Side-chain swaps in a minibinder against CopG

Target, the CopG protein: MNRRHFFKSAGALAALSALPTMPALAAPAGPEVQVFKSPTCGCCGAWVEHMRAAGFTVKVTEVDDTTAARKRLGLPDRYGSCHTATVGGYVLEGHVPAAEVKRLLAAKPKAIGLAVPGMPPSAPGMDVPGRKDPYQVLLVDSTGQSTVFANYPK

Starting binder, a 91-residue minibinder: GESEDKRETKKLLHKVQRIFDKNGGSIDEKDLKKAIKLLKKAIKHAPKISKEQVKMLKSSLEVAEEAVKQGNYKQAPHYLQFILDFLMNNQ

Modelled complex:
């Protein structure tokens, strides 16, 4: 009657060590952003790059009349900026920070979308040196009225 | 009153539009400064814009002024065109 000597081999860990090291691929592709901008708008282009750096796929459609694009998408002119975009069924007007777009898509409020009216010097894509002017990101509801979604800076 | 301010605003905006039209998209410093002066006046007289909209338009105009000061004559027209379009569309 010989009793067991059981060496438990480390065989259970072999399956975990066989997994390939995940490549350090780019940040996950975000929802596609469709941007309507003038061909020569530099600050609009810089905002596109801000969105891409945050992980969004961005499709650019160059138009001669960005006001017509805003009207077609249903955002009142009083919120107007230099470009209009869409993402996930929402309208984005102007230099909206990517962090607020991500927050919008996570919360999924009933709204037309977000707006940063005009071209605040400190907004992403504007980035005027030495300017830290406060601005607001507005949540525009289905009636065309708005509430403050975020205050910047911070 | 308001009808006189609307007429004055319309005259100012038409003067700005003519500056852009005659230059074909390439606007020199002299004409950019003239457009800025006209748009400052139009913002002051424009009826039917809120204090918040005035603040936003003035901020956009400051960016255009800084662009002209830095010799960025390609970008300054974009800021001025935005102000022109906004005022024309919100009358």
């Amino acid at each position: 009657m010989n009793r067991r000597h059981f060496f438990k081999s480390a065989g259970a860990l072999a399956a975990l060590s066989a997994l390939p090291t995940m490549p350090a691929l780019a940040a996950p592709a975000g929802p596609e952003v469709q941007v309507f901008k003038s061909p020569t708008c530099g600050c609009c282009g810089a905002w596109v790059e801000h969105m891409r750096a945050a992980g969004f796929t961005v499709k650019v459609t160059e138009v001669d009349d960005t006001t017509a694009a805003r009207k077609r998408l249903g955002l009142p002119d009083r919120y107007g900026s230099c470009h209009t975009a869409t993402v996930g069924g929402y309208v984005l007007e102007g230099h909206v920070p990517a962090a607020e777009v991500k927050r919008l898509l996570a919360a999924k409020p009933k709204a037309i979308g977000l707006a940063v009216p005009g071209m605040p010097p400190s907004a992403p894509g504007m980035d005027v040196p030495g300017r830290k002017d406060p601005y607001q990101v507005l949540l525009v509801d289905s009636t065309g009225q708005s509430t403050v979604f975020a205050n910047y800076p911070k | 009153g308001e009808s006189e301010d609307k007429r004055e605003t319309k005259k100012l905006l038409h003067k700005v539009q003519r500056i852009f039209d005659k230059n074909g998209g390439s606007i020199d410093e002299k004409d950019l400064k003239k457009a800025i002066k006209l748009l400052k006046k139009a913002i002051k007289h424009a009826p039917k814009i809120s204090k918040e909209q005035v603040k936003m338009l003035k901020s956009s105009l400051e960016v255009a002024e800084e662009a002209v000061k830095q010799g960025n004559y390609k970008q300054a027209p974009h800021y001025l065109q935005f102000i022109l379009d906004f005022l024309m569309n919100n009358q």

The site on CopG combined a loop stretch from Pro117 to Pro121, nearby Met126, Val128 and Arg131, a segment from Thr40 to Cys43, and a mostly polar region around Thr67, Asp77, Arg78, Gly80 and Ser81. All structures and binding effects described here were computed, and none was measured.

The starting binder met this site with its third and fourth helices. On helix 3, Met56 lay against target Pro117 and Gly118, Val63 rested on Pro121 and Met126, and Glu62 formed a salt bridge with Arg131 while sitting near the like-charged Asp133. On helix 4, Gln75 hydrogen-bonded to the backbone of target Gly42, His78 touched Cys41, Tyr79 covered Met119 and Met126, Phe82 lay across Gly80, Ser81, Gly118 and Met119, and Phe86 leaned on Arg78. Just past the helix, Asn90 touched target Asp77. Each mutant was built on, and compared with, the best design up to that point, called the parent.

Swapping Lys22 to Ala, Asp85 to Gln and Met88 to Arg gave a mutant that was superior by the score. Binder position 22 was in helix 1 and the other two were in helix 4. Only Asp85 had reached the target, grazing Thr67, and none of the new side chains held a steady contact. The contacts therefore did not explain the gain, and no single swap could be credited. All three were carried forward in the new parent.

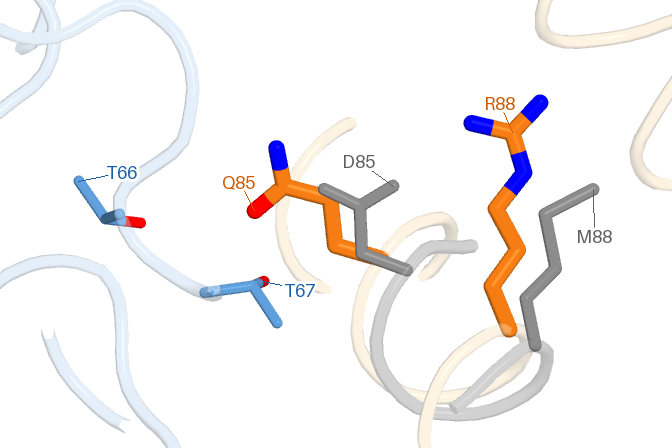
Asp85 to Gln and Met88 to Arg near target Thr66 and Thr67, with old side chains in gray, new ones in orange and target residues in blue. Each close-up shows one of several predicted models, with close polar atoms joined by dashes; a bond that most other predictions lack is treated as absent in the text.

With Val63 changed to Asp, predicted binding was far weaker. In the parent, this helix 3 valine sat against target Pro121, whereas the mutant could not be placed on the target with any confidence. A carboxylate pressed against a nonpolar surface gives up water without finding a partner, which was the likely cost here. Val63 stayed.

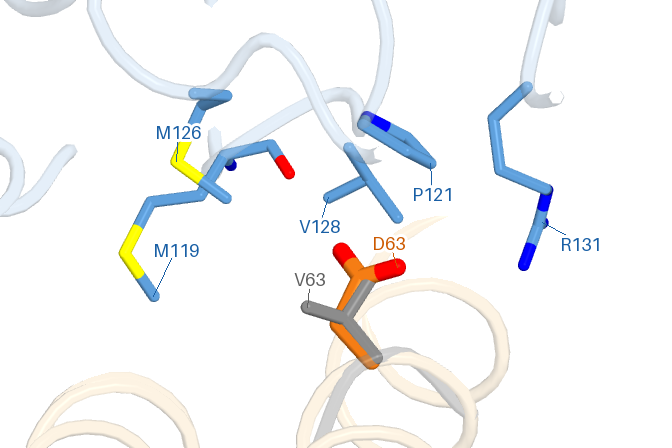
Val63 to Asp, overlaid on the parent's pose, with target Met119, Pro121, Met126, Val128 and Arg131.

Asn89 to Tyr, near the end of helix 4, was disfavored by the calculation. The asparagine had touched target Thr67 and Asp77 and made a hydrogen bond to Thr67. Tyrosine still touched both residues but lost the bond. This suggested that a compact amide able to pair with the threonine was worth more here than a large ring, and the parent was unchanged.

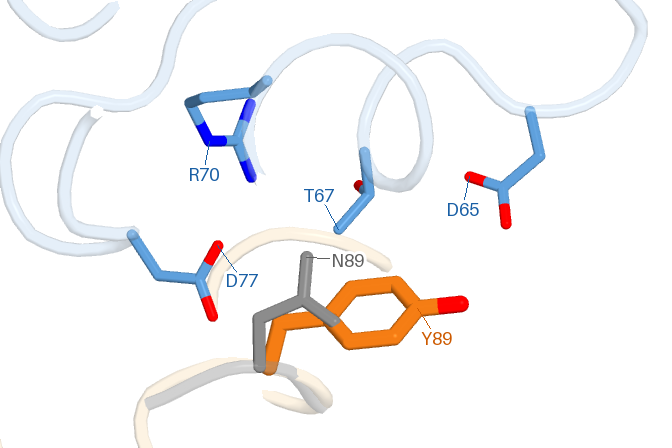
Asn89 to Tyr beside target Asp65, Thr67, Arg70 and Asp77.

The modelled interface improved when Phe86, also in helix 4, was swapped to Tyr. The ring stayed against target Arg78, and the residue now hydrogen-bonded to that arginine's backbone as well. Elsewhere, binder Tyr79 gained a hydrogen bond to the backbone of target Met119. Tyrosine differs from phenylalanine only by a hydroxyl, so it plausibly added a polar anchor without sacrificing the existing fit. Tyr86 became part of the parent.

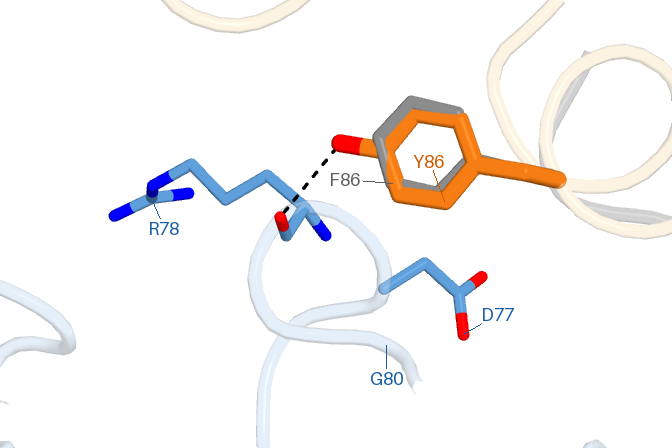
Phe86 to Tyr with target Asp77, Arg78 and Gly80.

The pair Gln53 to Glu and Tyr79 to Thr proved inferior by the score. Position 53, in helix 3, only brushed target Arg78 with either side chain. Thr79 kept contact with target Met119 but lost the tyrosine's backbone hydrogen bond and its reach to Met126. The binder also shifted. On helix 3, Met56 picked up target Pro117 and Ser60 bonded to the Met119 backbone, although Glu62 came close to the like-charged Asp133. At the end of helix 4, Asn89 let go of target Thr67, and Asn90 lost its bond to the Asp77 backbone. Those lost anchors may have outweighed the gains. Neither swap was kept.

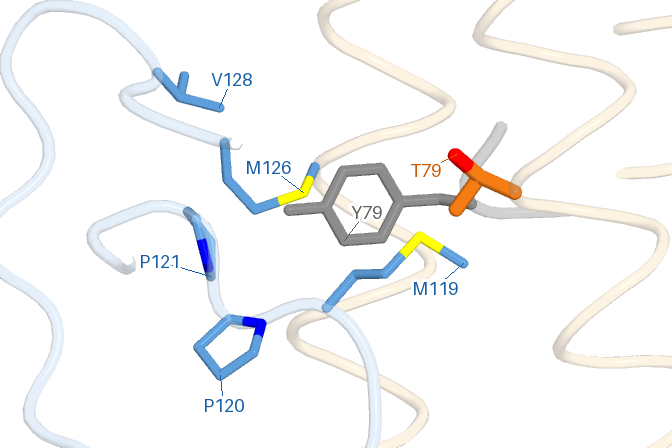
Tyr79 to Thr with target Met119, Pro120, Pro121, Met126 and Val128.

Together, Tyr79 to His, Phe82 to Lys and Asn90 to Leu were expected to hurt binding severely. No reliable pose emerged. In the parent, Tyr79 had engaged both target methionines, Phe82 had covered Ser81, Gly118 and Met119, and Asn90 had bonded to the backbones of Asp77 and Arg78. Lysine brought a charge to a largely uncharged patch, and leucine has no side-chain group for hydrogen bonding. Either could have contributed, but the effects were not separable, and the mutant was dropped.

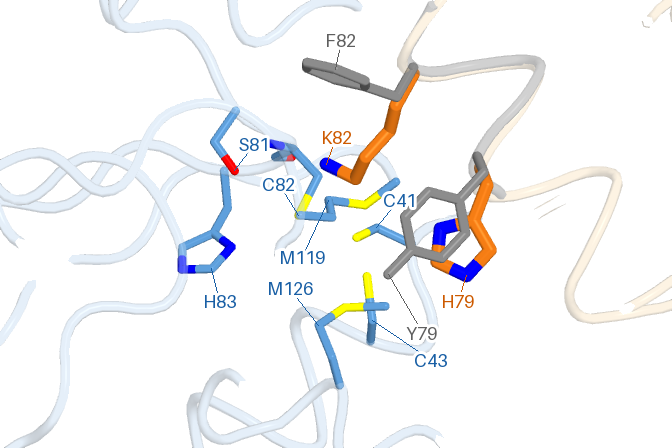
Phe82 to Lys and Tyr79 to His, overlaid on the parent's pose, with target Cys41, Cys43, Ser81, Cys82, His83, Met119 and Met126.

Gln81 to Arg left predicted binding about the same. Although it belonged to helix 4, this binder position made no lasting contact with CopG as either residue, so the added charge apparently had nothing to act on. The parent kept its glutamine.

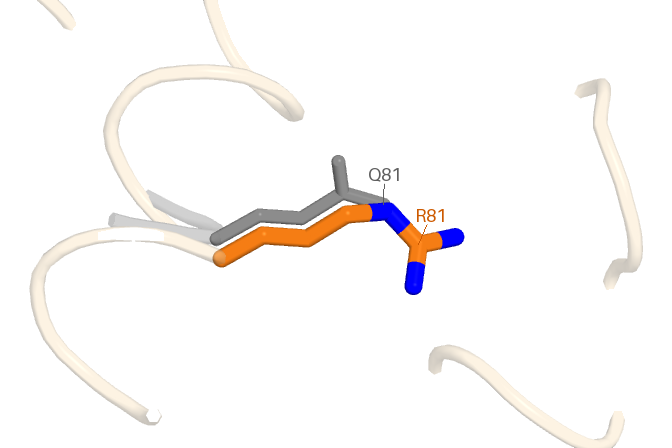
Gln81 to Arg, with no target residue near enough to be drawn.

A mutant carrying Tyr79 to Asn, Phe82 to Ser and Tyr86 to Asp was strongly disfavored by the calculation. It had no dependable bound pose. The three rings had lined one face of helix 4, spanning the target from Met126 across Met119 to Arg78. Small polar side chains presumably could not replace that much contact surface, even with an aspartate that might in principle have paired with the arginine. The rings were retained.

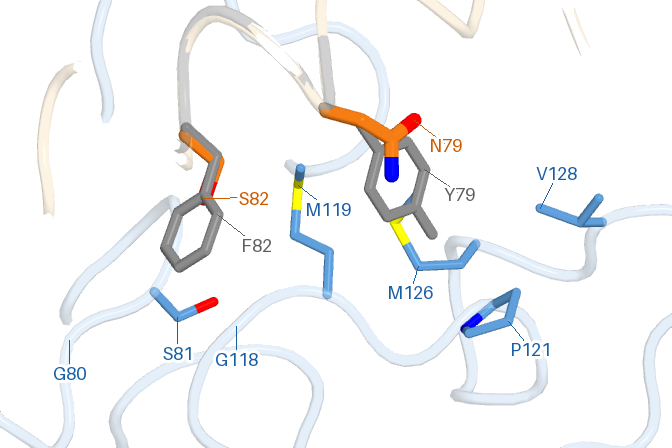
Tyr79 to Asn and Phe82 to Ser, overlaid on the parent's pose, with target Gly80, Ser81, Gly118, Met119, Pro121, Met126 and Val128.

After His78 to Glu and Phe82 to Ala, the modelled interface deteriorated sharply. Binder His78 had only skimmed target Thr40, Gly42, Cys43 and Met119, and the glutamate found no steady partner. Ala82 still touched Met119 but no longer reached Ser81 or Gly118. The binder moved, gaining helix 3 contacts with target Met119, Pro120 and Val128, while Tyr79 lost its hold on Met119 and Tyr86 lost its bond to Arg78. Removing the central ring may have unseated helix 4, though the glutamate could have shared the blame. The parent stood.

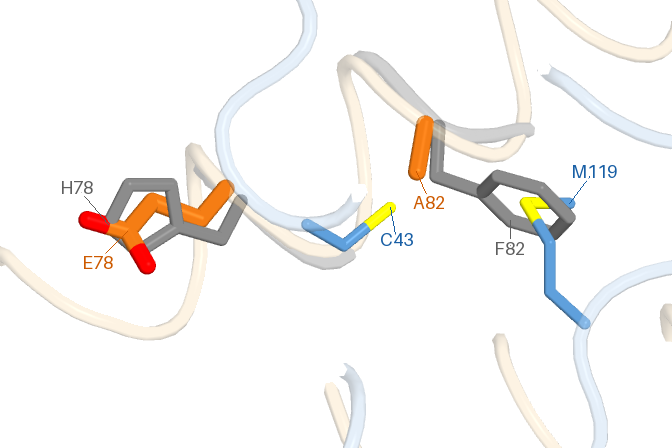
Phe82 to Ala and His78 to Glu near target Cys43 and Met119, with the parent overlaid on the mutant's pose.

Predicted binding was also much weaker with Phe82 to Leu plus Asn89 to Ser. The mutant's position on the target was uncertain. Leucine kept position 82 hydrophobic but lacked the flat face that had lain on target Ser81, Gly118 and Met119, and serine may have been too short to reproduce the asparagine's bond to Thr67. Both swaps were discarded.

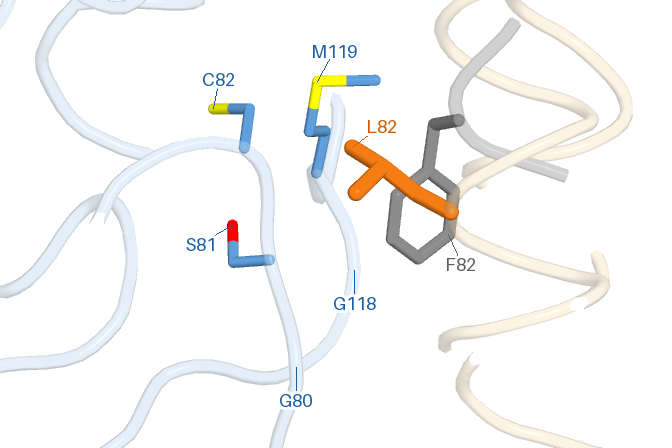
Phe82 to Leu with target Gly80, Ser81, Cys82, Gly118 and Met119.

Combining Glu66 to Asn, Phe82 to Met and Asn90 to Ser gave a mutant far inferior by the score. Again no trustworthy pose was found. Glu66, in helix 3, had no regular target contact in this parent, which made the other two swaps the likelier causes. A flexible methionine may have been a poor substitute for the rigid ring, and the shorter serine put the bonds to the target Asp77 and Arg78 backbones at risk. Nothing was carried forward.

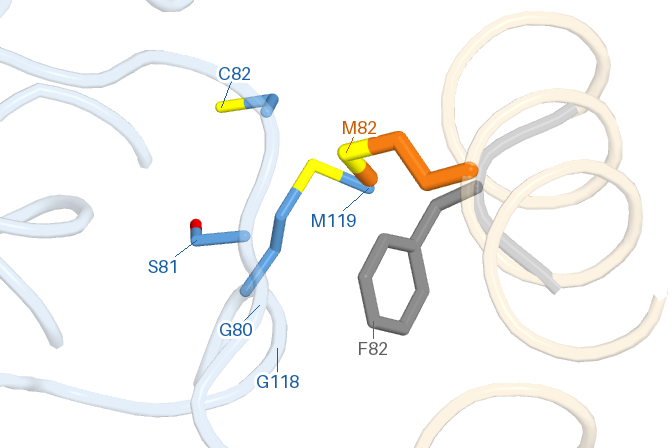
Phe82 to Met, overlaid on the parent's pose, with target Gly80, Ser81, Cys82, Gly118 and Met119.

His78 to Asp together with Tyr79 to Pro was expected to help binding. Where the histidine had made only glancing contacts, Asp78 nestled against target Cys41 and Cys43 and hydrogen-bonded to the backbones of Gly42 and Cys43. Those two residues lay in a helix, and a short carboxylate is well suited to accepting bonds from exposed backbone NH groups at a helix start. Pro79 kept contact with target Met119 but gave up the tyrosine's hydrogen bond and its contact with Met126. Meanwhile, binder Met56 gained target Pro117, Ser60 bonded to the Met119 backbone, and Glu62 approached Asp133.

Those helix 3 changes had also appeared in the Thr79 mutant, but this time the bonds made by Asn89 and Asn90 survived and Asp78 added new ones. That offered a plausible reason for the different result, although neither swap was tested alone. Both entered the parent.

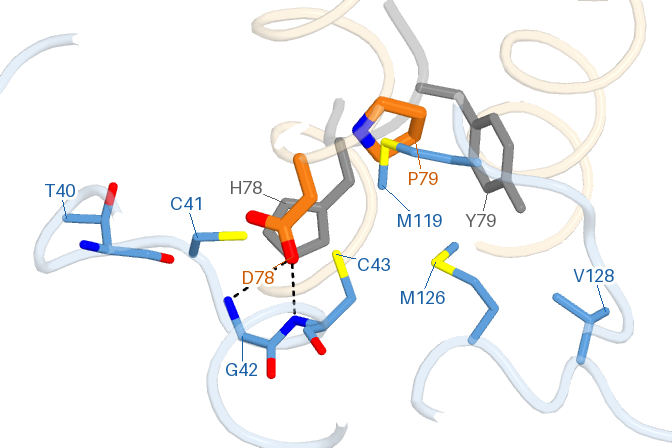
His78 to Asp and Tyr79 to Pro with target Thr40, Cys41, Gly42, Cys43, Met119, Met126 and Val128.

The calculation disfavored Val63 to Gly combined with Glu66 to Ile. By now binder Val63 touched target Pro121, Met126 and Val128, and glycine left only a faint contact with Pro121. Ile66 kept the glutamate's contact with Val128 and added Arg131, and Ser60 settled against Met119, but binder Asn89 and Asn90 both lost target Asp77. As with the earlier aspartate, the result was consistent with a need for a nonpolar side chain at position 63. Glycine also tends to loosen helices. The mutant was set aside.

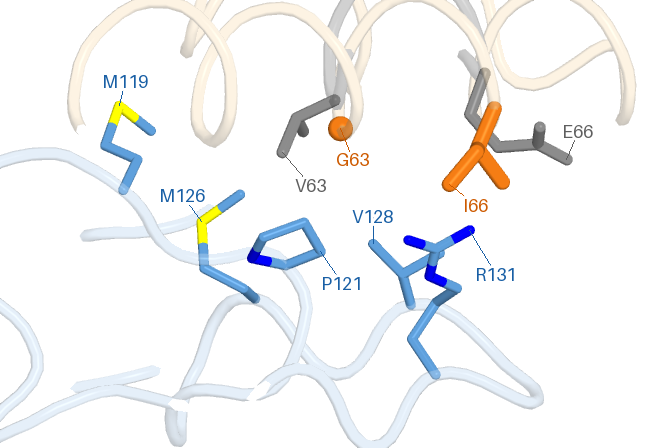
Val63 to Gly and Glu66 to Ile with target Met119, Pro121, Met126, Val128 and Arg131.

With Asp78 to Trp, Phe82 to Leu and Tyr86 to Gln, the modelled interface deteriorated greatly. Trp78 lay on target Ser38, Thr40 and Cys41 and bonded to the Thr40 backbone, but the bonds to Gly42 and Cys43 were gone. Leu82 kept the ring's contacts except for Gly80. Gln86 bonded to the backbone of target Asp77 and left Arg78 and Gly80. Binder Val63 also lost target Val128, and Asn89 lost Thr67. The replacement contacts apparently did not make up for the originals, and the parent was retained.

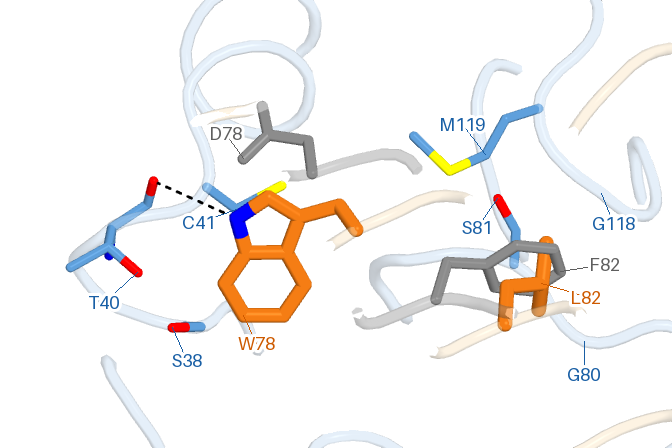
Asp78 to Trp and Phe82 to Leu with target Ser38, Thr40, Cys41, Gly80, Ser81, Gly118 and Met119.

Glu66 to Tyr was essentially neutral by the score. The tyrosine kept the contact with target Val128 and extended to Pro129. Extra surface at this edge of the site seemed to add little, so Glu66 remained.

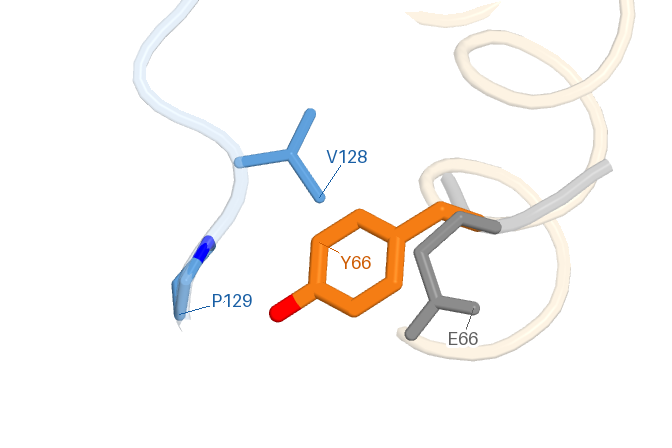
Glu66 to Tyr with target Val128 and Pro129.

The best design overall was the parent that emerged from His78 to Asp and Tyr79 to Pro, which also carried Lys22 to Ala, Asp85 to Gln, Phe86 to Tyr and Met88 to Arg. Its predicted binding was far stronger than that of the starting binder, and its interface was modelled with confidence.

Final binder: GESEDKRETKKLLHKVQRIFDANGGSIDEKDLKKAIKLLKKAIKHAPKISKEQVKMLKSSLEVAEEAVKQGNYKQAPDPLQFILQYLRNNQ

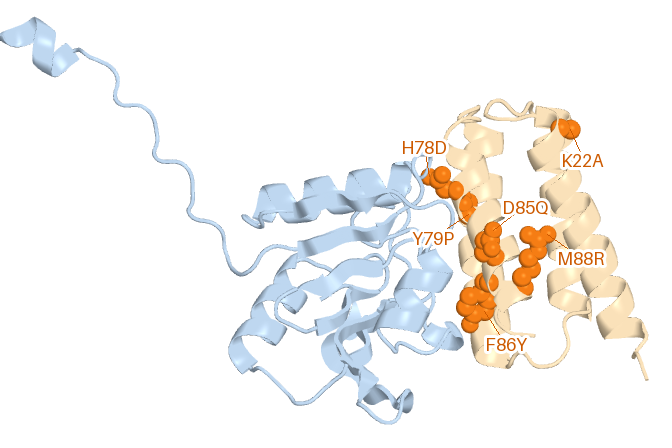
The whole final complex, with CopG in pale blue, the binder in pale orange and the side chains that differ from the start as orange spheres.

Against CopG, the predictions favored a nonpolar center flanked by hydrogen bonds, mostly to the target's backbone. At the center, binder Phe82 supplied a flat ring over target Gly80, Ser81, Gly118 and Met119. Every mutant that replaced it fared far worse, although each carried other swaps too. Binder Val63 supplied a compact hydrophobic group against target Pro121, Met126 and Val128. The rest of helix 3 supported it, with Met56 on target Pro117 and Gly118, Ser60 bonded to the Met119 backbone and Glu62 paired with Arg131.

On one flank, the calculation favored a short Asp78 bonded to target Gly42 and Cys43, accompanied by Pro79 on Met119. On the other, it favored Tyr86, whose ring and hydroxyl suited target Arg78, and the small amides Asn89 and Asn90, which bonded to Thr67 and to the Asp77 and Arg78 backbones. The changes to avoid, by these predictions, were putting a charge at binder position 63 or stripping its side chain, losing the ring at 82, and trading the hydrogen bonds at the flanks for bulk. A charge added at binder position 81, or a larger side chain at 66, brought no predicted benefit.